Client: The target is a DUF2846 domain-containing protein from Variovorax boronicumulans, with this sequence: MTALAGLVLVGCSATGPQFKPVSLGLDEGAVVYVYRNDQFKNSAMSVPVLVDENLVGKLANSGYLAIPVTQGQHLVRLDLKEYRGFAGVPLQAQRGESIYLRLDSSYVESGAVGTRSFRLTRLPEALASPEIALTKDSK

The starting design is an 82-residue minibinder: DDELDAIDLDNLPETPEGIYEVFKKLFVLVWKKLQRMLKKGEVSPDEVIAIMEAIRDAFYEYQDDPELVKLIFQEMKSIIRQ

Modelled complex:
């Protein structure tokens, strides 16, 4: 069991092409980028991402997803069973906008039991750009 | 409406995972209700965002307190039924 879990963990990081921004025309709405920094301790888990209740991809370690959305309101959620404390990010998307959401993870140990949590945080492009540039396509 | 009526606030799950599953269902229902109200002009876009963020943040902070969780869920059901 442990050896098999270790092999699965090695294969869970994103393997697609390096980050490239999506170009949209003026009338095509916005792009939501969801990304995840390299964190070895949490690398075993790909996180399912929903936009407006539709699965748009699974976000692997060091990965990103680029999700075109229409102008207007959207809800971005993580679809994790048995996970505490996170419900989603409501967004108002404007035409031509690039929206950046970082998936942060943590592990809290209390006695013999650990609790893992994930959260999406919206960041300004200036803060997200140097981080997302290091990620690979996770679709 | 059948999904809302199936959520019995006097018989909530005792595990954190079960509580979180109920919250996720209610959160999506509140979002859908607020989207309908937005389409009718009954709320503004900024109000929808603020309400959803407030509900999320309240649950995140108080999710380990069963009495506060029940109050949060009561308010969410009230919004859905408006």
């Amino acid at each position: 069991m442990t050896a098999l879990a270790g092999l699965v963990l090695v294969g869970c990081s994103a393997t697609g092409p390096q980050f490239k921004p999506v170009s949209l025309g003026l009338d095509e709405g916005a792009v939501v980028y969801v990304y995840r920094n390299d964190q070895f301790k949490n690398s075993a888990m790909s996180v399912p991402v929903l936009v407006d209740e539709n699965l748009v991809g699974k976000l692997a370690n060091s990965g990103y997803l680029a999700i075109p959305v229409t102008q207007g309101q959207h809800l971005v959620r993580l679809d994790l069973k048995e996970y505490r404390g996170f419900a989603g990010v409501p967004l108002q998307a404007q035409r031509g906008e690039s929206i950046y959401l970082r998936l942060d993870s943590s592990y809290v140990e209390s006695g013999a039991v650990g609790t893992r949590s994930f959260r999406l945080t919206r960041l300004p492009e200036a803060l997200a750009s140097p981080e997302i540039a290091l990620t690979k396509d996770s679709k | 409406d059948d999904e809302l009526d199936a959520i019995d606030l006097d018989n909530l799950p005792e595990t954190p995972e079960g509580i979180y599953e109920v919250f996720k269902k209610l959160f999506v229902l509140v979002w859908k209700k607020l989207q309908r109200m937005l389409k009718k002009g009954e709320v503004s876009p900024d109000e929808v965002i603020a309400i959803m963020e407030a509900i999320r943040d309240a649950f995140y902070e108080y999710q380990d307190d069963p009495e506060l969780v029940k109050l949060i869920f009561q308010e969410m059901k009230s919004i859905i039924r408006q």

Where do they meet?

Consultant: The structures and binding effects here are all computed predictions, with no experimental measurements behind them. The binder lays its second and third helices across target strands carrying Gln73 to Arg77 and Ala87 to Gln92, and against the loop between them. Binder Trp31, Ile49, Met52 and Glu53 gather around target Pro90. Toward the loop, binder Tyr60 reaches target Arg119, and binder Asp64 forms a salt bridge with target Arg84.

Client: With that as the working design, would Glu53→Gln in the binder help or hurt the interaction?

Consultant: Hurt, and badly, according to the prediction. Binder Glu53, on helix 3, rests against target Pro90, whereas glutamine only grazes it. Binder Tyr20 gains a hydrogen bond to the backbone of target Gly85, which does not compensate. Glutamine is about the same size as glutamate, so the lost charge may matter, but the contacts do not explain so large a drop.

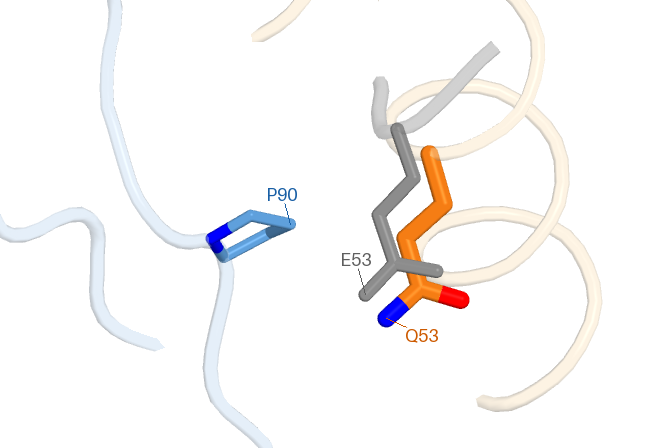
Binder Glu53→Gln beside target Pro90, with the old side chain gray, the new one orange and the target blue. These views use one predicted model apiece and draw its polar contacts as dashes; some don't hold up in repeat predictions, and the text doesn't count them.

Client: Does Val28→Ile make the binder less effective at binding the target?

Consultant: No, it is predicted to be about equally effective. Val28, on binder helix 2, sits against the target's own Glu53 and Arg77. Isoleucine is larger yet makes only faint contact with them, so the extra carbon seems to find nothing to fill. The working design keeps valine.

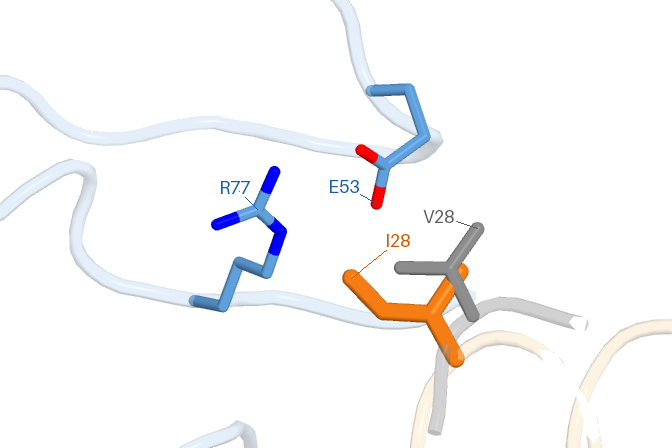
Binder Val28→Ile with target Glu53 and Arg77.

Client: Is a mutant combining Met52→Val and Glu53→Ala likely to gain or lose affinity?

Consultant: It is predicted to lose a great deal. Both original helix 3 side chains lean on target Pro90, and with both shortened, the binder cannot be placed reliably on the target. Less coverage of the proline ring is a plausible cause, as is valine's poorer fit in a helix, but the effects of the edits cannot be separated.

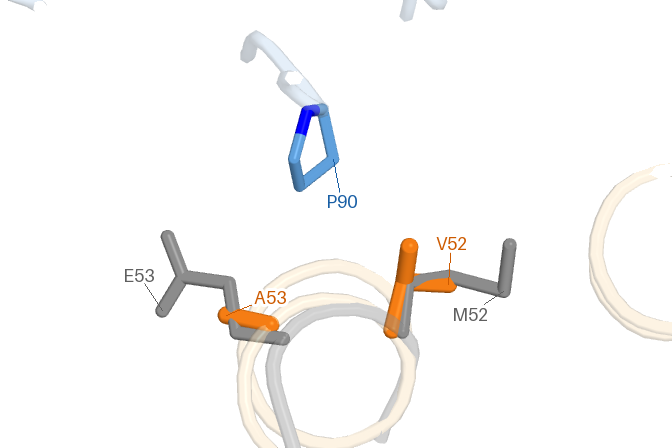
Binder Met52→Val and Glu53→Ala with target Pro90.

Client: Does Phe27→Tyr weaken binding?

Consultant: No, it strengthens predicted binding. On binder helix 2, phenylalanine lies against target Leu75, while tyrosine settles against target Phe86. The edit keeps the aromatic ring and adds a hydroxyl, which may suit a spot where nonpolar side chains border exposed backbone. Tyr27 joins the working design.

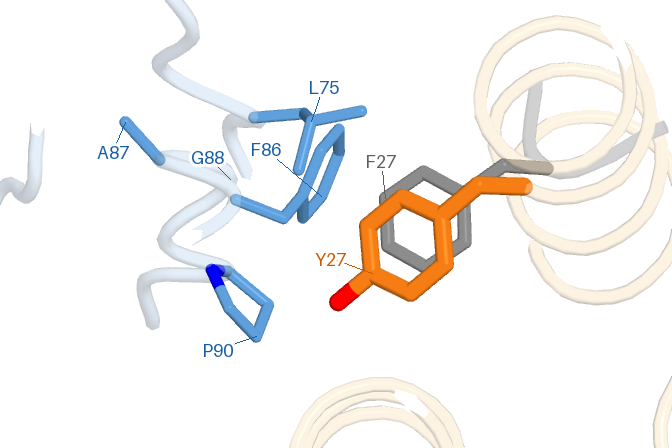
Binder Phe27→Tyr among target Leu75, Phe86, Gly88 and Pro90.

Client: Tell me whether Leu68→Met improves affinity.

Consultant: No, computed affinity is steady. The position is on binder helix 4, where neither side chain keeps any lasting contact with the target. Binder Glu21 picks up a contact with target Lys81, to no evident benefit, and Leu68 stays.

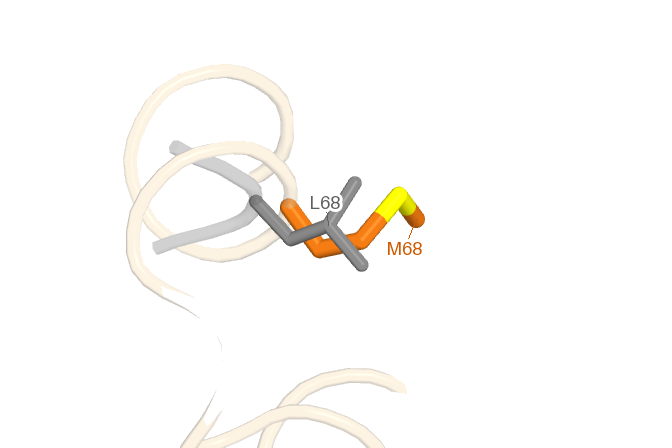
Binder Leu68→Met, with no target residue near enough to draw.

Client: Would Tyr20→Phe together with Glu21→Pro help or hurt?

Consultant: The pair is predicted to hurt. Either ring at binder position 20 nestles against target Tyr83 and Phe86. Binder Glu21 only brushes target Leu80 and Lys81, and proline gives up even that. Elsewhere, binder Tyr60 gains a hydrogen bond to the backbone of target Ala87, while binder Lys24 comes close to the similarly charged target Arg77. That repulsion, or proline unsettling helix 2, could be responsible, though the missing hydroxyl cannot be ruled out. Neither edit is kept.

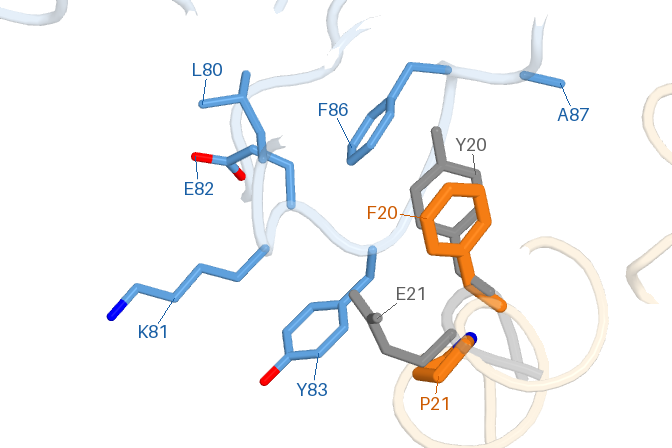
Binder Tyr20→Phe and Glu21→Pro near target Leu80, Lys81, Tyr83 and Phe86.

Client: Does Tyr27→Ser render the binder less effective?

Consultant: Yes, far less effective in the prediction. The ring that lies against target Phe86 is gone, and serine scarcely reaches target Ala87. Binder Tyr20, Glu53 and Arg56 also lose their contacts with target Tyr83, Pro90 and Gly88, respectively, although binder Lys24 gains a hydrogen bond to the backbone of target Tyr83. A large ring here appears to help seat both helices, and Tyr27 remains.

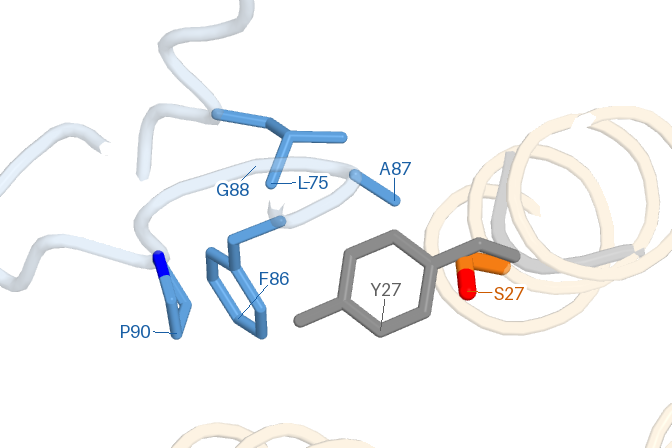
Binder Tyr27→Ser with target Leu75, Phe86, Ala87 and Gly88.

Client: Assess whether the mutant with Arg56→Lys and Gln63→Tyr is likely to gain or lose affinity.

Consultant: Likely neither; predicted affinity holds. On binder helix 3, lysine preserves arginine's hydrogen bond to the backbone of target Gly88. In the binder's following loop, Gln63 skims target Arg84 and Gly85, and tyrosine skims only Arg84. Binder Tyr20 leaves target Tyr83 and binder Asp64 loses its salt bridge to target Arg84, with no apparent net cost. The working design is unchanged.

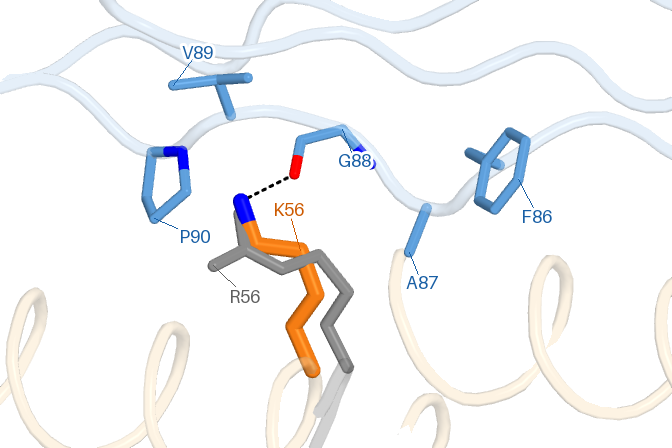
Binder Arg56→Lys beside target Phe86 through Pro90.

Client: Does Arg56→Ser weaken binding?

Consultant: No, modelled binding looks unaffected. Serine gives up the hydrogen bond to target Gly88 and makes only a glancing contact with target Phe86, which suggests that arginine contributes little overall. Binder Glu53 also slips off target Pro90, so that contact alone probably does not account for glutamate's value. With nothing gained, serine is not adopted.

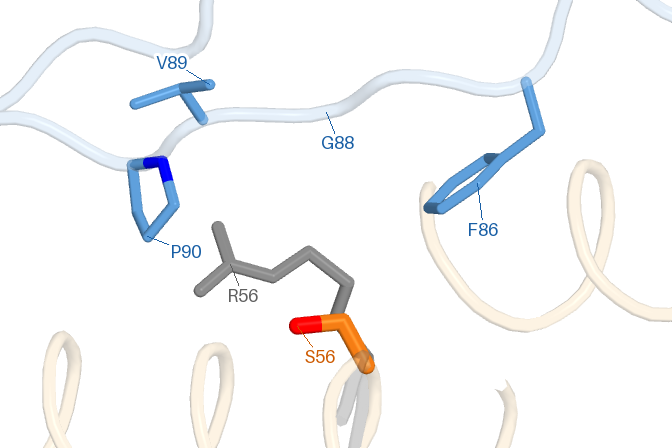
Binder Arg56→Ser with target Phe86, Gly88, Val89 and Pro90.

Client: Tell me whether Tyr20→His with Tyr27→Phe improves affinity.

Consultant: No, predicted affinity drops sharply. In the working design both tyrosines press on target Phe86, and binder Tyr20 also meets target Tyr83. The mutant has no dependable bound arrangement from which to read contacts. Removing the hydroxyl at position 27 while putting a smaller, more polar ring at position 20 may undermine this aromatic cluster, but neither edit can take the blame alone. Both tyrosines stay.

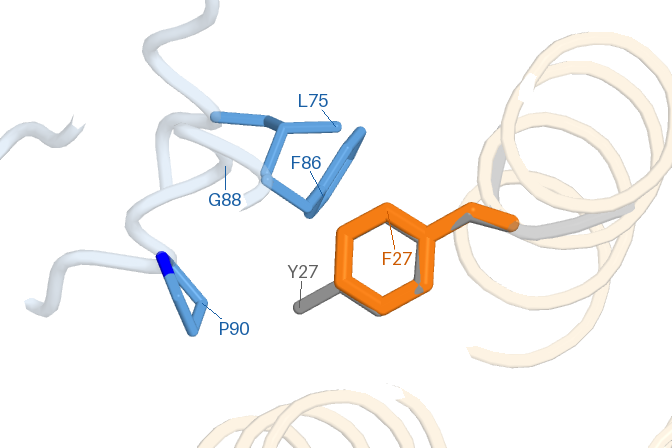
Binder Tyr27→Phe, with the mutant laid onto the working design's pose, near target Leu75, Phe86, Gly88 and Pro90.

Client: Would Lys24→Tyr help or hurt?

Consultant: Neither, really, as modelled. Lys24, on binder helix 2, lies against target Phe86 and hydrogen-bonds to the backbone of target Leu80. Tyrosine keeps the Phe86 contact and bonds to the backbone of target Ala87 instead. It looks like an even trade, and lysine is retained.

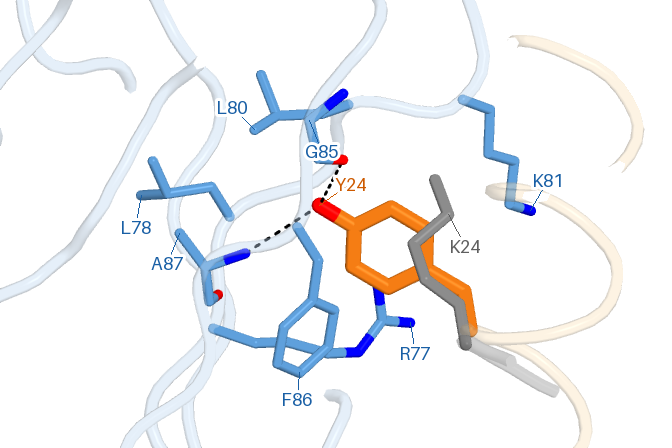
Binder Lys24→Tyr among target Arg77, Leu80, Phe86 and Ala87.

Client: Do Arg56→Met and Gln63→Glu together make the binder less effective?

Consultant: No, it is predicted to be more effective. Where arginine offers a hydrogen bond to target Gly88, methionine lays a flexible, nonpolar chain along target Phe86, Ala87 and Gly88. Glutamate turns the marginal contact at binder position 63 into salt bridges with target Arg84 and Arg119. Against this, binder Tyr60 stops packing against target Phe86, and binder Lys24 approaches the positive target Arg77. Both edits make chemical sense, but their shares of the gain are unknown. Both enter the working design, alongside Tyr27.

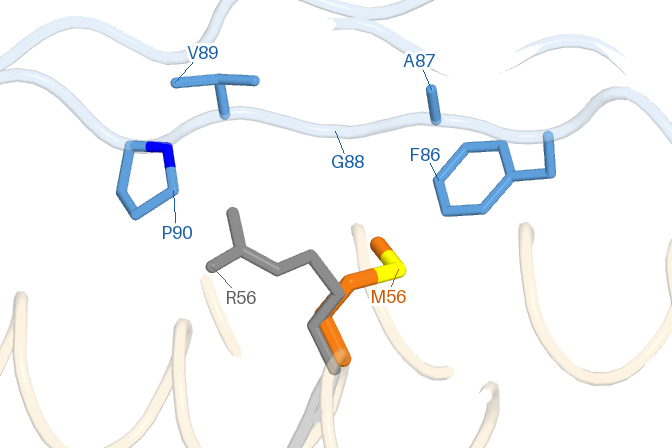
Binder Arg56→Met beside target Phe86, Ala87 and Gly88.

Client: Is the Lys24→Glu mutant likely to gain or lose affinity?

Consultant: Likely neither; affinity is expected to hold. Binder Lys24 now pairs with target Asp79 but sits near target Arg77. Glutamate reverses this, pairing with Arg77 while facing the negative Asp79, and both side chains touch target Phe86. Target Arg84 gains a salt bridge with binder Glu17 and loses the one with binder Glu63, while binder Tyr20 and Met56 come off target Phe86 and Ala87, respectively. Either charge seems to meet both attraction and repulsion here, and Lys24 stays.

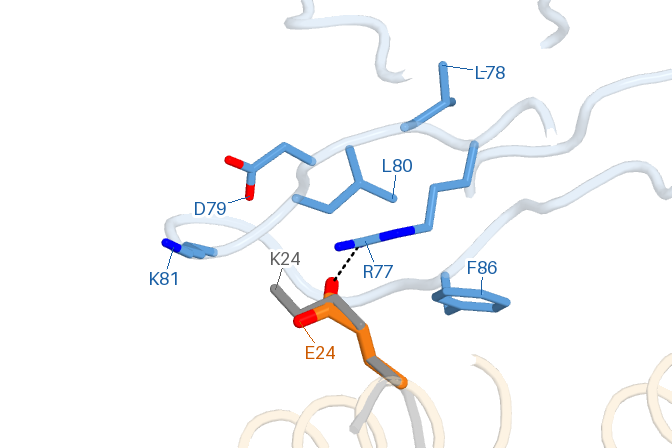
Binder Lys24→Glu with target Arg77, Asp79 and Phe86.

Client: Does Tyr60→Asn weaken binding?

Consultant: Yes, it is predicted to. From binder helix 3, Tyr60 hydrogen-bonds to the backbone of target Phe86 and rests against target Arg119. Asparagine holds no stable contact, probably because it is too short. Binder Glu63 also loses its bridge to target Arg119, binder Glu53 leaves target Pro90, and binder Lys24 exchanges target Asp79 for the backbone of target Leu80. The working design keeps tyrosine.

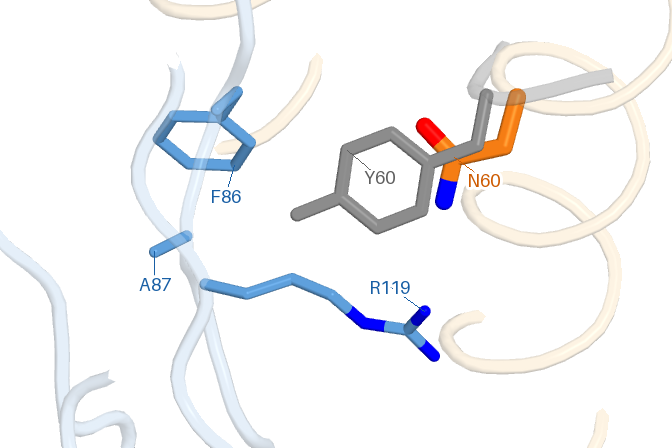
Binder Tyr60→Asn near target Phe86, Ala87 and Arg119.

Client: Tell me whether Met52→Pro improves affinity.

Consultant: No, computed affinity drops. Proline touches target Pro90 as methionine does, and binder Ile49 gains contact with target Gln92. However, binder Gln35 and the backbone of binder Pro45 lose their hydrogen bonds to target Gln73. Proline lacks the backbone amide hydrogen that a helix relies on, so it may distort helix 3 and disturb contacts some way off. Met52 remains.

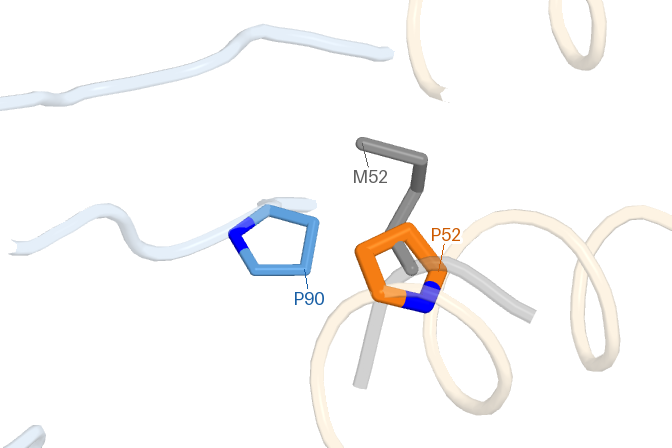
Binder Met52→Pro beside target Pro90.

Client: Would Trp31→Ile help or hurt?

Consultant: It is predicted to hurt severely. Trp31, on binder helix 2, spreads over target Gln73, His74, Leu75 and Pro90. With isoleucine, no trustworthy placement of the binder emerges. A compact, branched side chain presumably cannot span the strands as tryptophan's broad ring system does, and the edit is dropped.

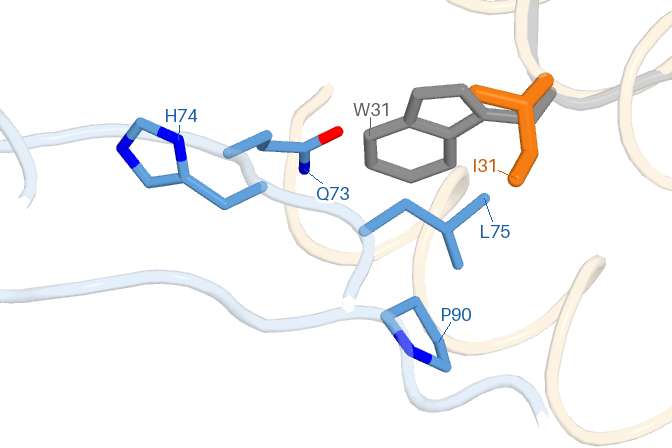
Binder Trp31→Ile, with the mutant laid onto the working design's pose, near target Gln73, His74, Leu75 and Pro90.

Client: Which design comes out best overall?

Consultant: The one carrying Phe27→Tyr, Arg56→Met and Gln63→Glu. It is predicted to bind far better than the start, and its interface is modelled with confidence. Its sequence is: DDELDAIDLDNLPETPEGIYEVFKKLYVLVWKKLQRMLKKGEVSPDEVIAIMEAIMDAFYEYEDDPELVKLIFQEMKSIIRQ

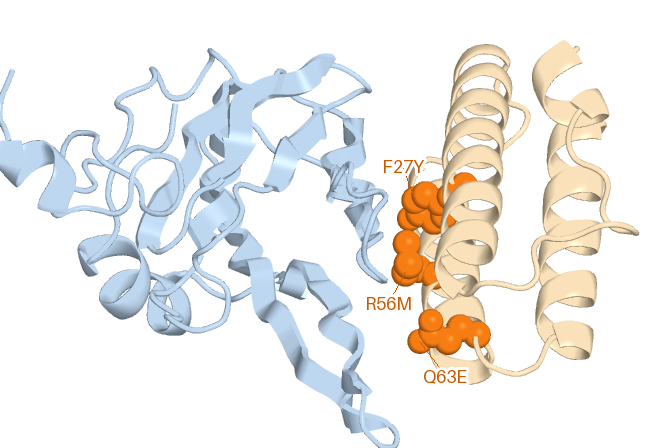
The whole final complex, with the target pale blue, the binder pale orange and the side chains that differ from the start as orange spheres.

Client: What does this target want from a binder?

Consultant: The predictions favor large aromatic side chains along binder helix 2. Trp31 spans the target strands, and Tyr20 meets the target loop. In the final model, binder Tyr27 touches target Leu75 and Phe86 and hydrogen-bonds to the backbone of target Gly88.

On binder helix 3, they favor keeping Met52 and Glu53 beside target Pro90, though the reason for glutamate is unclear, and Tyr60 for its reach to target Phe86 and Arg119. Nonpolar Met56 and acidic Glu63 are favored as a pair, the first lying along target Phe86 to Gly88 and the second facing target Arg84 and Arg119.

Binder positions 24, 28 and 68 tolerate the replacements tried, without predicted gain. The predictions argue against shrinking the rings at binder positions 27, 31 and 60, neutralizing binder Glu53, or introducing proline within the contacting helices.